# Shaping a minibinder against a DUF3515 family protein

An aspartate on the target faces the first turn of a binder helix and hydrogen-bonds to its backbone. Beside it lies a nonpolar patch bordered by arginines. This site belongs to a DUF3515 family protein from Propionibacteriales, and the sequence shown may be a single domain of it. Nothing here has been tested at the bench: the structures and all changes in binding are a model's predictions.

Target sequence: MLTALASRRPSPRGVAGAAVLSAGLLLSGCGGDDVHVDRFPVSAAGHETCQRLLSVLPDTVAEQRRRTVTGSTYAAAWGDPAIVLRCGAPLPKSFAGDPCITRNGIGWSVPSDQADDLHLDAVMTLAFRSPVLQVRVPAHYRPNGPAEVMADLDAVVRAHTVSTGKHCS

Starting binder, 71 residues long: MSEAEKLLEKLKGKDGKEGKKIIDNFIEELEKSDSEESKKIIKYYKEKQKEQPGDGFALYFEVYLFELKAQ

Modelled complex:
Amino acid sequence: MLTALASRRPSPRGVAGAAVLSAGLLLSGCGGDDVHVDRFPVSAAGHETCQRLLSVLPDTVAEQRRRTVTGSTYAAAWGDPAIVLRCGAPLPKSFAGDPCITRNGIGWSVPSDQADDLHLDAVMTLAFRSPVLQVRVPAHYRPNGPAEVMADLDAVVRAHTVSTGKHCS
Amino acid sequence: MSEAEKLLEKLKGKDGKEGKKIIDNFIEELEKSDSEESKKIIKYYKEKQKEQPGDGFALYFEVYLFELKAQ
């Protein structure tokens, strides 16, 4: 989160080391910073590519700072509420016919109801490249957020995913 | 504020039905303007209405407006 004001937060740095600094208390002082993402299956081939992709993701997406993720090792997160990227996620059961935005030759599919309703989170799926990326953009960040995410991920997607040869239709 | 920024701000937090009304009304007002930005927005609106009426229109428009204001 941008306000790292609390991250080193003054366990008042001018106060230097009281006995009150028992390790247990300090370890719990940063509560609420991590984003939990349930585990999901990723193929052996997807594992290597996703680990490389995740290691080069931007520190800032949609003007939000990257946060630590727990649970899955195939996810990244930014902001509060969290924008969550899952790498190697399975394709949605049915994405054919959903609205699909092509930006600089890269297509992102979004369920029709989410595409039309700015009150809903937008789940954007990179359905025509491998590994598949799925990014949930909280409604909080709409209307700008989806386009900002697409723009901020463009370089990583080009470098670390390959086209399936299919396109938005 | 640019016209793109004004419209994006009006759309924040709106459901699809309200959002569509807001877009339609905003376009009607833009048609009274001669600015280059207004002409671009109106042109995009009309083209998308012909290509994909109603299905995902708001998202396409959100992305277009974001790109336009970044110029």
């Amino acid at each position: 989160m941008l306000t790292a004001l609390a991250s080193r937060r003054p366990s008042p740095r001018g106060v230097a080391g009281a006995a009150v600094l028992s390790a247990g208390l300090l370890l719990s002082g940063c509560g609420g910073d991590d984003v939990h993402v349930d585990r999901f299956p990723v193929s052996a081939a997807g594992h290597e590519t996703c680990q490389r992709l995740l290691s080069v993701l931007p520190d800032t997406v949609a003007e939000q700072r990257r946060r630590t993720v727990t649970g899955s090792t195939y996810a990244a997160a930014w902001g509060d509420p969290a924008i969550v990227l899952r790498c190697g996620a399975p394709l949605p059961k049915s994405f054919a016919g959903d609205p699909c935005i092509t930006r600089n030759g890269i297509g992102w599919s979004v369920p029709s109801d989410q595409a039309d309703d700015l009150h809903l989170d937008a789940v954007m799926t990179l359905a025509f490249r491998s590994p598949v990326l799925q990014v949930r953009v909280p409604a909080h960040y709409r209307p700008n957020g989806p386009a900002e995410v697409m723009a901020d991920l463009d370089a990583v997607v080009r470098a670390h995913t390959v086209s399936t040869g299919k396109h938005c239709s | 504020m640019s016209e793109a920024e004004k419209l994006l701000e009006k759309l924040k937090g709106k459901d699809g039905k309200e959002g569509k009304k807001i877009i339609d009304n905003f376009i009607e007002e833009l048609e009274k303007s001669d600015s280059e930005e207004s002409k671009k927005i109106i042109k995009y609106y009309k083209e998308k209405q012909k290509e994909q009426p109603g299905d995902g229109f708001a998202l396409y428009f959100e992305v277009y407006l974001f790109e336009l204001k970044a110029q």

Each mutant is made from the running best, initially this starting binder, and compared with it. All mutations are in the binder, and every residue numbered above 71 belongs to the target.

## 1. Positions 11, 14 and 63

What happens with isoleucine in place of Leu11, glutamate in place of Lys14 and threonine in place of Val63? Predicted affinity falls sharply, and the starting binder stays.

Originally, Leu11 grazes the target's Leu118, Lys14 forms a backbone hydrogen bond with that same residue, and Val63 rests against Ile101, Ala147 and Met150. The mutant cannot be placed reliably on the target. Threonine is shaped like valine but brings a hydroxyl into a nonpolar patch, a plausible cost, although the other mutations may share the blame.

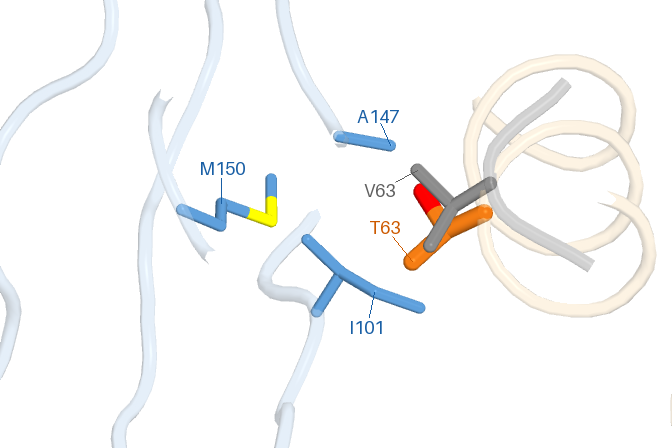
Threonine (orange) in place of Val63 (gray), with the target's Ile101, Ala147 and Met150 in blue. Throughout, dashed lines are the polar contacts of just the one model drawn; some don't hold up in repeat predictions, and the text doesn't count them.

## 2. Position 62

How does aspartate fare in place of Glu62? It lowers predicted affinity and is not kept.

From the binder's fourth helix, Glu62 lies against the target's Leu118 and Pro143 and forms a salt bridge with Arg142. Aspartate retains only the Pro143 contact. It has the same charge but is one methylene shorter, so reach appears to matter.

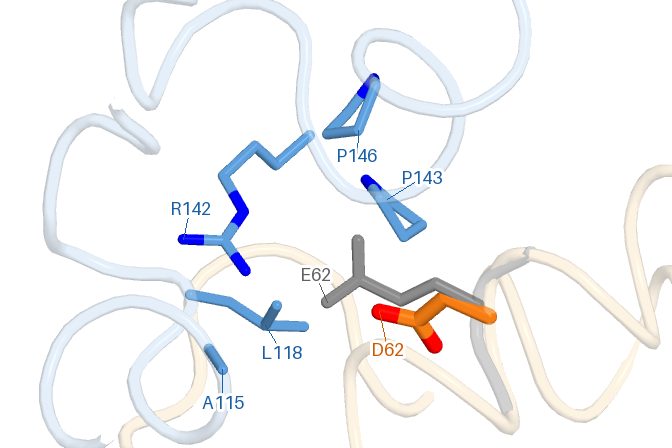
Aspartate in place of Glu62, near the target's Leu118, Arg142 and Pro143.

## 3. Positions 15 and 62

What about glutamate in place of Asp15, together with lysine in place of Glu62? The result is a large fall in predicted affinity.

Asp15, in a loop, only brushes the target's Asp116, Asp117 and His119, whereas Glu62 pairs with Arg142. No dependable complex emerges for the mutant. Lysine would turn that attraction into repulsion, making it the likelier cause, though it is not tested alone.

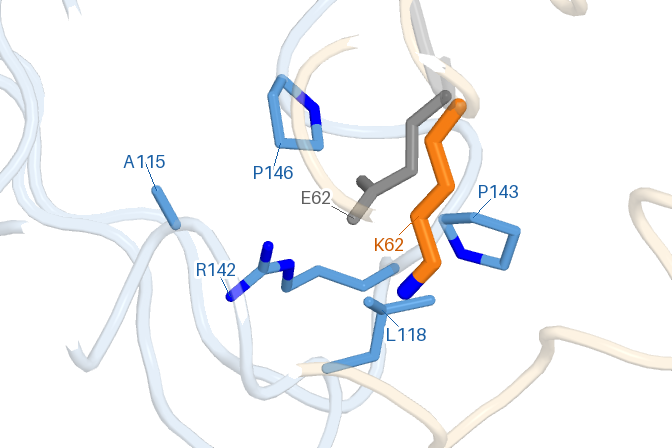
Lysine in place of Glu62, overlaid on the earlier pose beside the target's Leu118, Arg142 and Pro143.

## 4. Position 11

What does tyrosine do in place of Leu11? Predicted affinity falls, so leucine stays.

Leu11, in the first helix, hardly reaches the target's Leu118, while tyrosine presses against both Leu118 and Pro143. These contacts do not explain the loss, a reminder that touching more of the target need not improve a design.

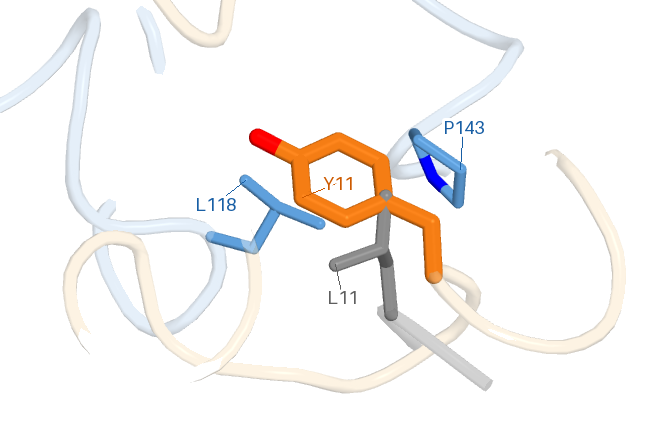
Tyrosine in place of Leu11, with the target's Leu118 and Pro143.

## 5. Position 8

How does the binder respond to isoleucine in place of Leu8? Its predicted affinity drops.

Leu8, also in the first helix, sits against the ring of the target's Pro143. Isoleucine merely skims Pro143 and Asn144. The two side chains are isomers, but isoleucine branches closer to the backbone, which probably leaves less bulk where the proline lies.

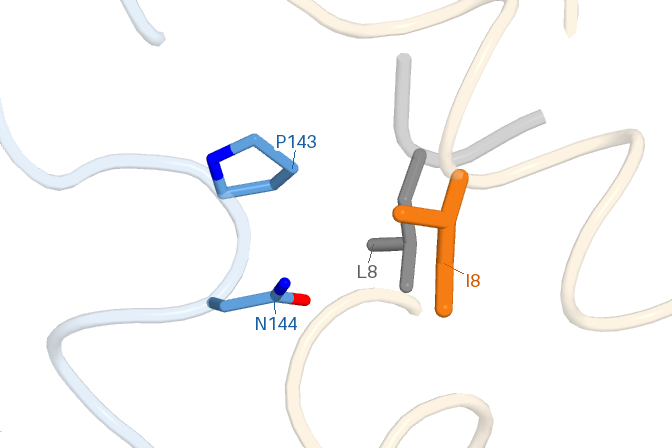
Isoleucine in place of Leu8, with the target's Pro143 and Asn144.

## 6. Position 59

What follows from aspartate in place of Leu59? Predicted affinity falls steeply.

Leu59 nestles among the target's Ile101, Val110, Ala115 and Pro146, and its backbone hydrogen-bonds to that of Ala115. With aspartate, the model finds no convincing bound arrangement. Burying a carboxylate strips away its water, and these nonpolar neighbours presumably offer little in return.

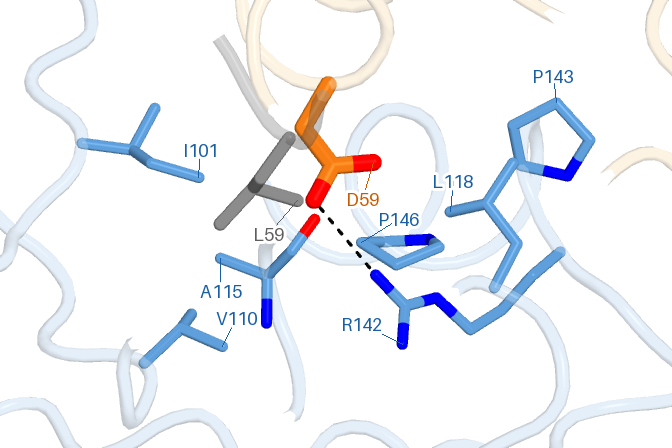
Aspartate in place of Leu59, with target residues including Ile101, Val110, Ala115 and Pro146.

## 7. Position 67

Where does arginine in place of Glu67 take the design? To a far lower predicted affinity, leaving the starting binder as the running best.

Glu67, late in the fourth helix, lies along the target's Arg103 and forms a salt bridge with it. The mutant's position on the target is uncertain. Repulsion between the two arginines is the natural inference.

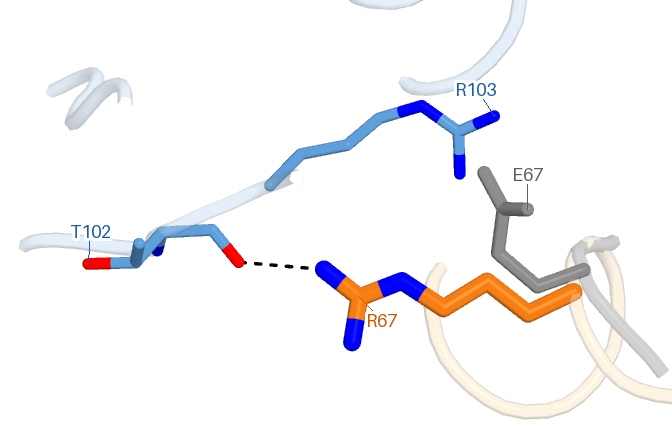
Arginine in place of Glu67, with the target's Thr102 and Arg103.

## 8. Position 54

What comes of glutamate in place of Gly54? Predicted affinity rises, and this mutant becomes the running best.

Both residues make only glancing contact with the target's Asp116 from the loop before the fourth helix, so the contacts do not account for the gain. Glycine is unusually flexible, and replacing it may steady the loop.

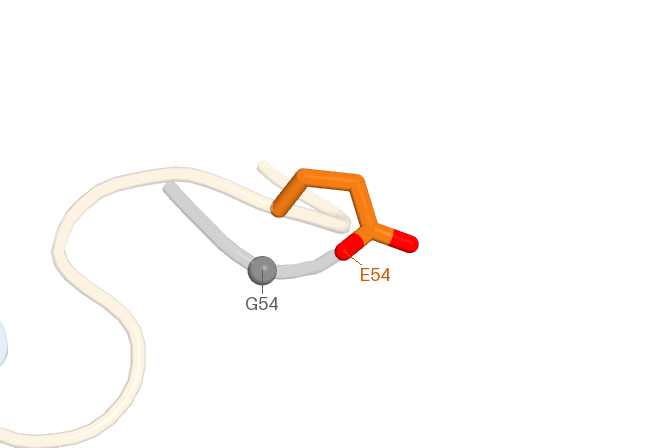
Glutamate in place of Gly54, with no target residue near enough to be drawn.

## 9. Positions 58 and 63

How do glycine in place of Ala58 and serine in place of Val63 fare together? Predicted affinity plunges, and neither is kept.

Ala58 leans on the target's Asp116, and Val63 covers Ile101, Ala147 and Met150. The mutant yields no trustworthy complex. Glycine may loosen the helix, and serine is probably too small and polar for the patch, but their effects cannot be separated.

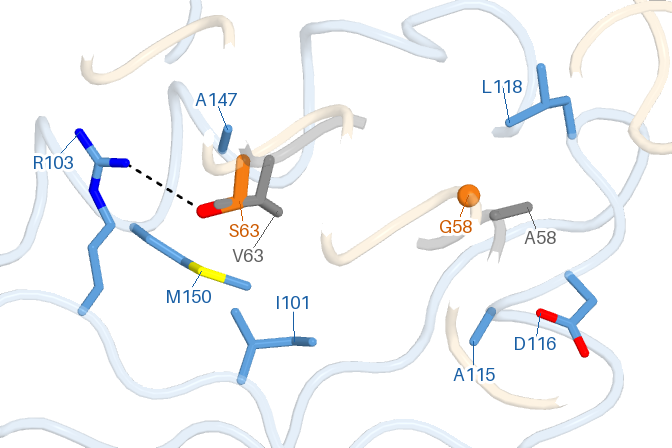
Serine in place of Val63 and glycine in place of Ala58, near the target's Ile101, Asp116, Ala147 and Met150.

## 10. Positions 11, 62 and 67

What if the binder has phenylalanine in place of Leu11, isoleucine in place of Glu62 and alanine in place of Glu67? Predicted affinity falls far below that of the running best.

Leu11 has only a light touch on the target's Leu118, but the glutamates pair with Arg142 and Arg103. The model cannot settle on a placement for this mutant. Its nonpolar replacements cannot form salt bridges, which is a likely reason, though phenylalanine may also contribute.

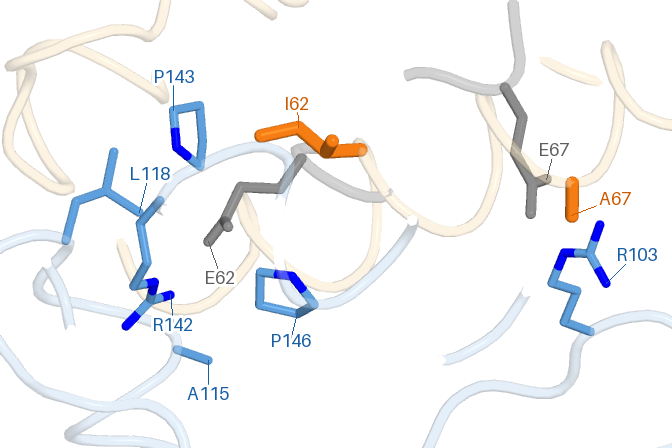
Isoleucine in place of Glu62 and alanine in place of Glu67, near the target's Arg103, Leu118 and Arg142.

## 11. Positions 66 and 67

What happens with tryptophan in place of Phe66 and aspartate in place of Glu67? The pair raises predicted affinity, and both are carried forward.

In the running best, Phe66 lies across the target's Asn144, Ala147 and Glu148. Tryptophan keeps those contacts and extends along the target helix to Ala151, while aspartate preserves the salt bridge with Arg103. The broader ring may supply the gain, but neither mutation is tried alone. Notice that the shortening that breaks a salt bridge at position 62 leaves this one intact.

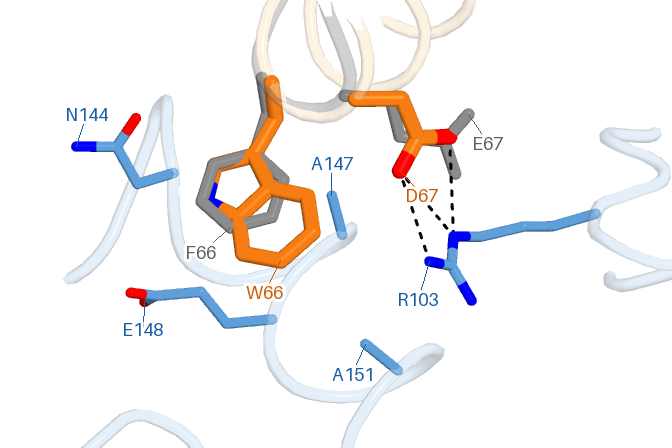
Tryptophan in place of Phe66 and aspartate in place of Glu67, with the target's Arg103, Asn144, Ala147, Glu148 and Ala151.

## 12. Positions 11, 60 and 63

What about phenylalanine in place of Leu11, with glutamate in place of both Tyr60 and Val63? Predicted affinity falls heavily, and the running best stands.

Before mutation, Leu11 skims the target's Leu118, Tyr60 hydrogen-bonds to the backbone of Cys100, and both Tyr60 and Val63 rest on Ile101. Afterwards there is no reliable structure of the complex. Charges probably suit this nonpolar surface poorly, although no single mutation can be blamed.

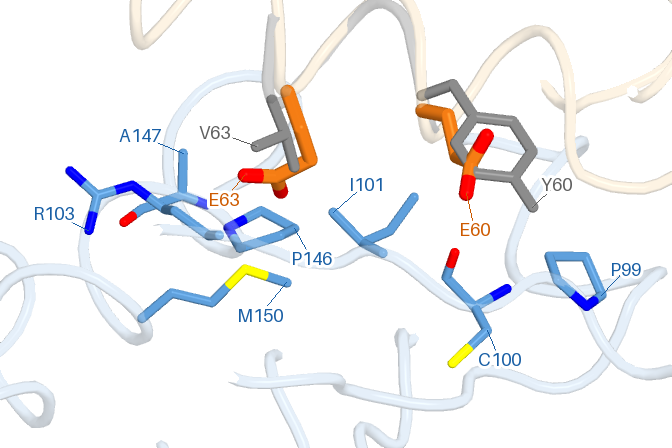
Glutamate in place of both Val63 and Tyr60, overlaid on the earlier pose near the target's Cys100, Ile101, Ala147 and Met150.

## 13. Position 57

How does leucine fare in place of Phe57? Predicted affinity goes up, and Leu57 joins the running best.

At the start of the fourth helix, either residue hydrogen-bonds to the target's Asp116 through its backbone, so the contacts leave the rise unexplained. Leucine's greater preference for helices is one possible reason.

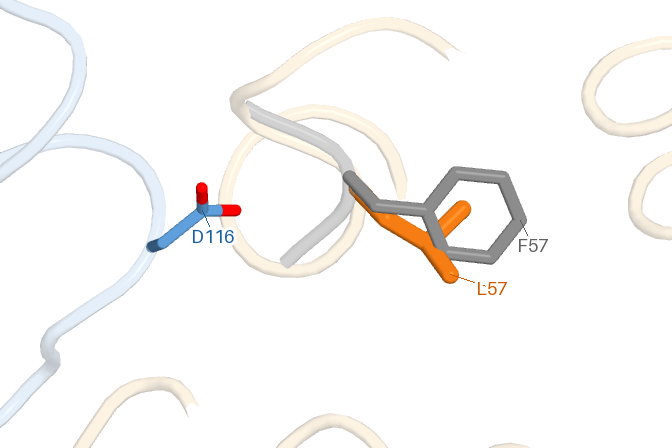
Leucine in place of Phe57, with the target's Asp116.

## 14. Positions 58 and 63

What does isoleucine do in place of both Ala58 and Val63? Predicted affinity is about unchanged, and neither mutation is adopted.

Ile58 still touches the target's Asp116, adds a backbone hydrogen bond to it and reaches Leu118. Ile63 adds Pro146 to valine's contacts. Meanwhile, the binder's Leu59 loses touch with Pro146, and Tyr60 loses its hydrogen bond to Cys100. The gains and losses seem to cancel.

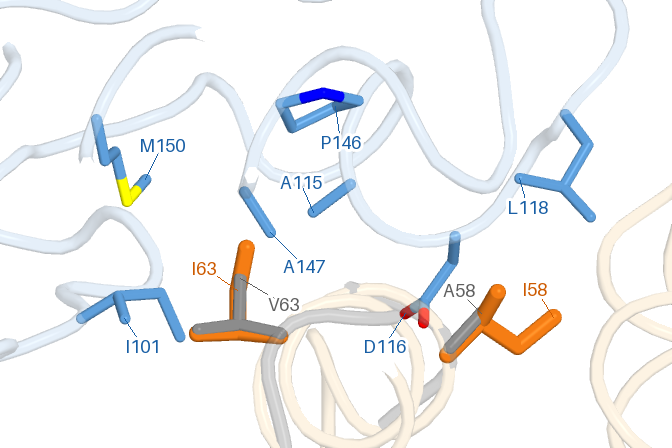
Isoleucine in place of both Val63 and Ala58, near the target's Ile101, Asp116, Leu118 and Pro146.

## 15. Positions 16, 25 and 54

What results from alanine in place of Gly16, aspartate in place of Asn25 and alanine in place of Glu54? A rise in predicted affinity carries all three into the running best.

Gly16, in the second helix, only grazes the target's Asp116 and Asp117, whereas alanine settles against Asp116. The binder's Ala58 also gains a backbone hydrogen bond to Asp116. Positions 25 and 54 have no lasting target contact before or after. The new methyl group at position 16 may help, but its share is not isolated. The charge at position 54 appears dispensable.

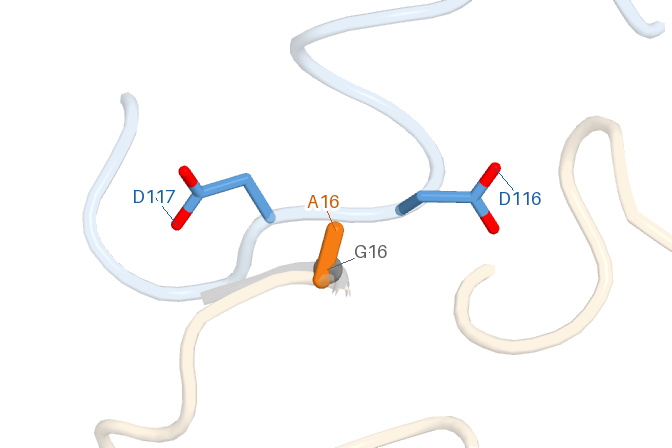
Alanine in place of Gly16, with the target's Asp116 and Asp117.

## 16. Position 55

How does the design respond to proline in place of Asp55? Predicted affinity holds roughly level, and aspartate stays.

From its loop, Asp55 touches the target's Pro99 and hydrogen-bonds to Ser112. Proline only brushes Pro99, Ser112 and Asp116. The contacts alone would suggest a loss, so perhaps a stiffer loop compensates.

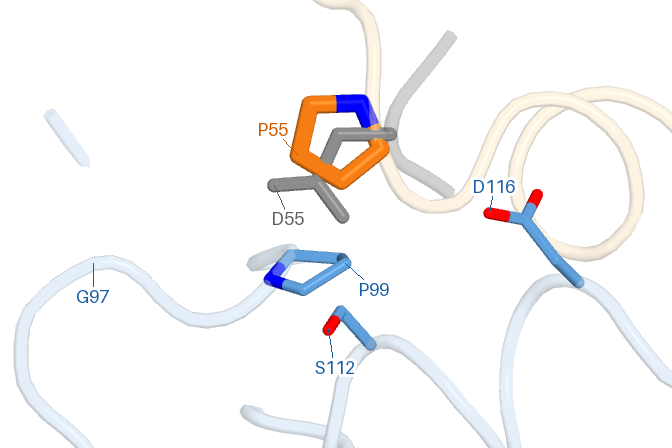
Proline in place of Asp55, with the target's Gly97, Pro99, Ser112 and Asp116.

## What this target wants from a binder

The best design overall is mutant 15, with a predicted affinity far above the starting binder's and a confidently modelled interface. It differs from the start at Ala16, Asp25, Ala54, Leu57, Trp66 and Asp67.

Final sequence: MSEAEKLLEKLKGKDAKEGKKIIDDFIEELEKSDSEESKKIIKYYKEKQKEQPADGLALYFEVYLWDLKAQ

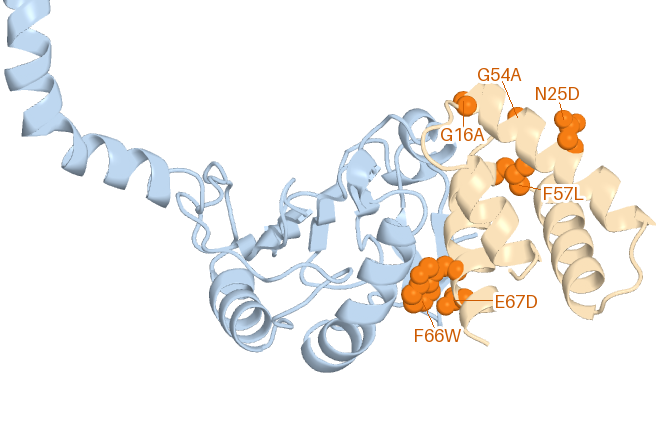
The whole final complex, with the target pale blue, the binder pale orange and side chains that differ from the start as orange spheres.

The predictions favor a fourth helix with a nonpolar centre: leucine at 59 among the target's Ile101, Val110, Ala115 and Pro146, tyrosine at 60 by Cys100, and valine, or possibly isoleucine, at 63. Beside these they favor acids, with glutamate at 62 to reach Arg142 and either acid at 67 for Arg103. A large aromatic suits 66, where tryptophan does best in combination with Asp67.

Around the target's Asp116, the preferred binder offers backbone hydrogen bonds from positions 56 to 58, with leucine at 57, a residue other than glycine at 54 and, less certainly, alanine at 16. In the first helix, leucine is preferred at both 8 and 11.

The predictions argue against polar or charged side chains in the nonpolar centre, against removing or reversing the charges that face the arginines, and against assuming that extra bulk will help.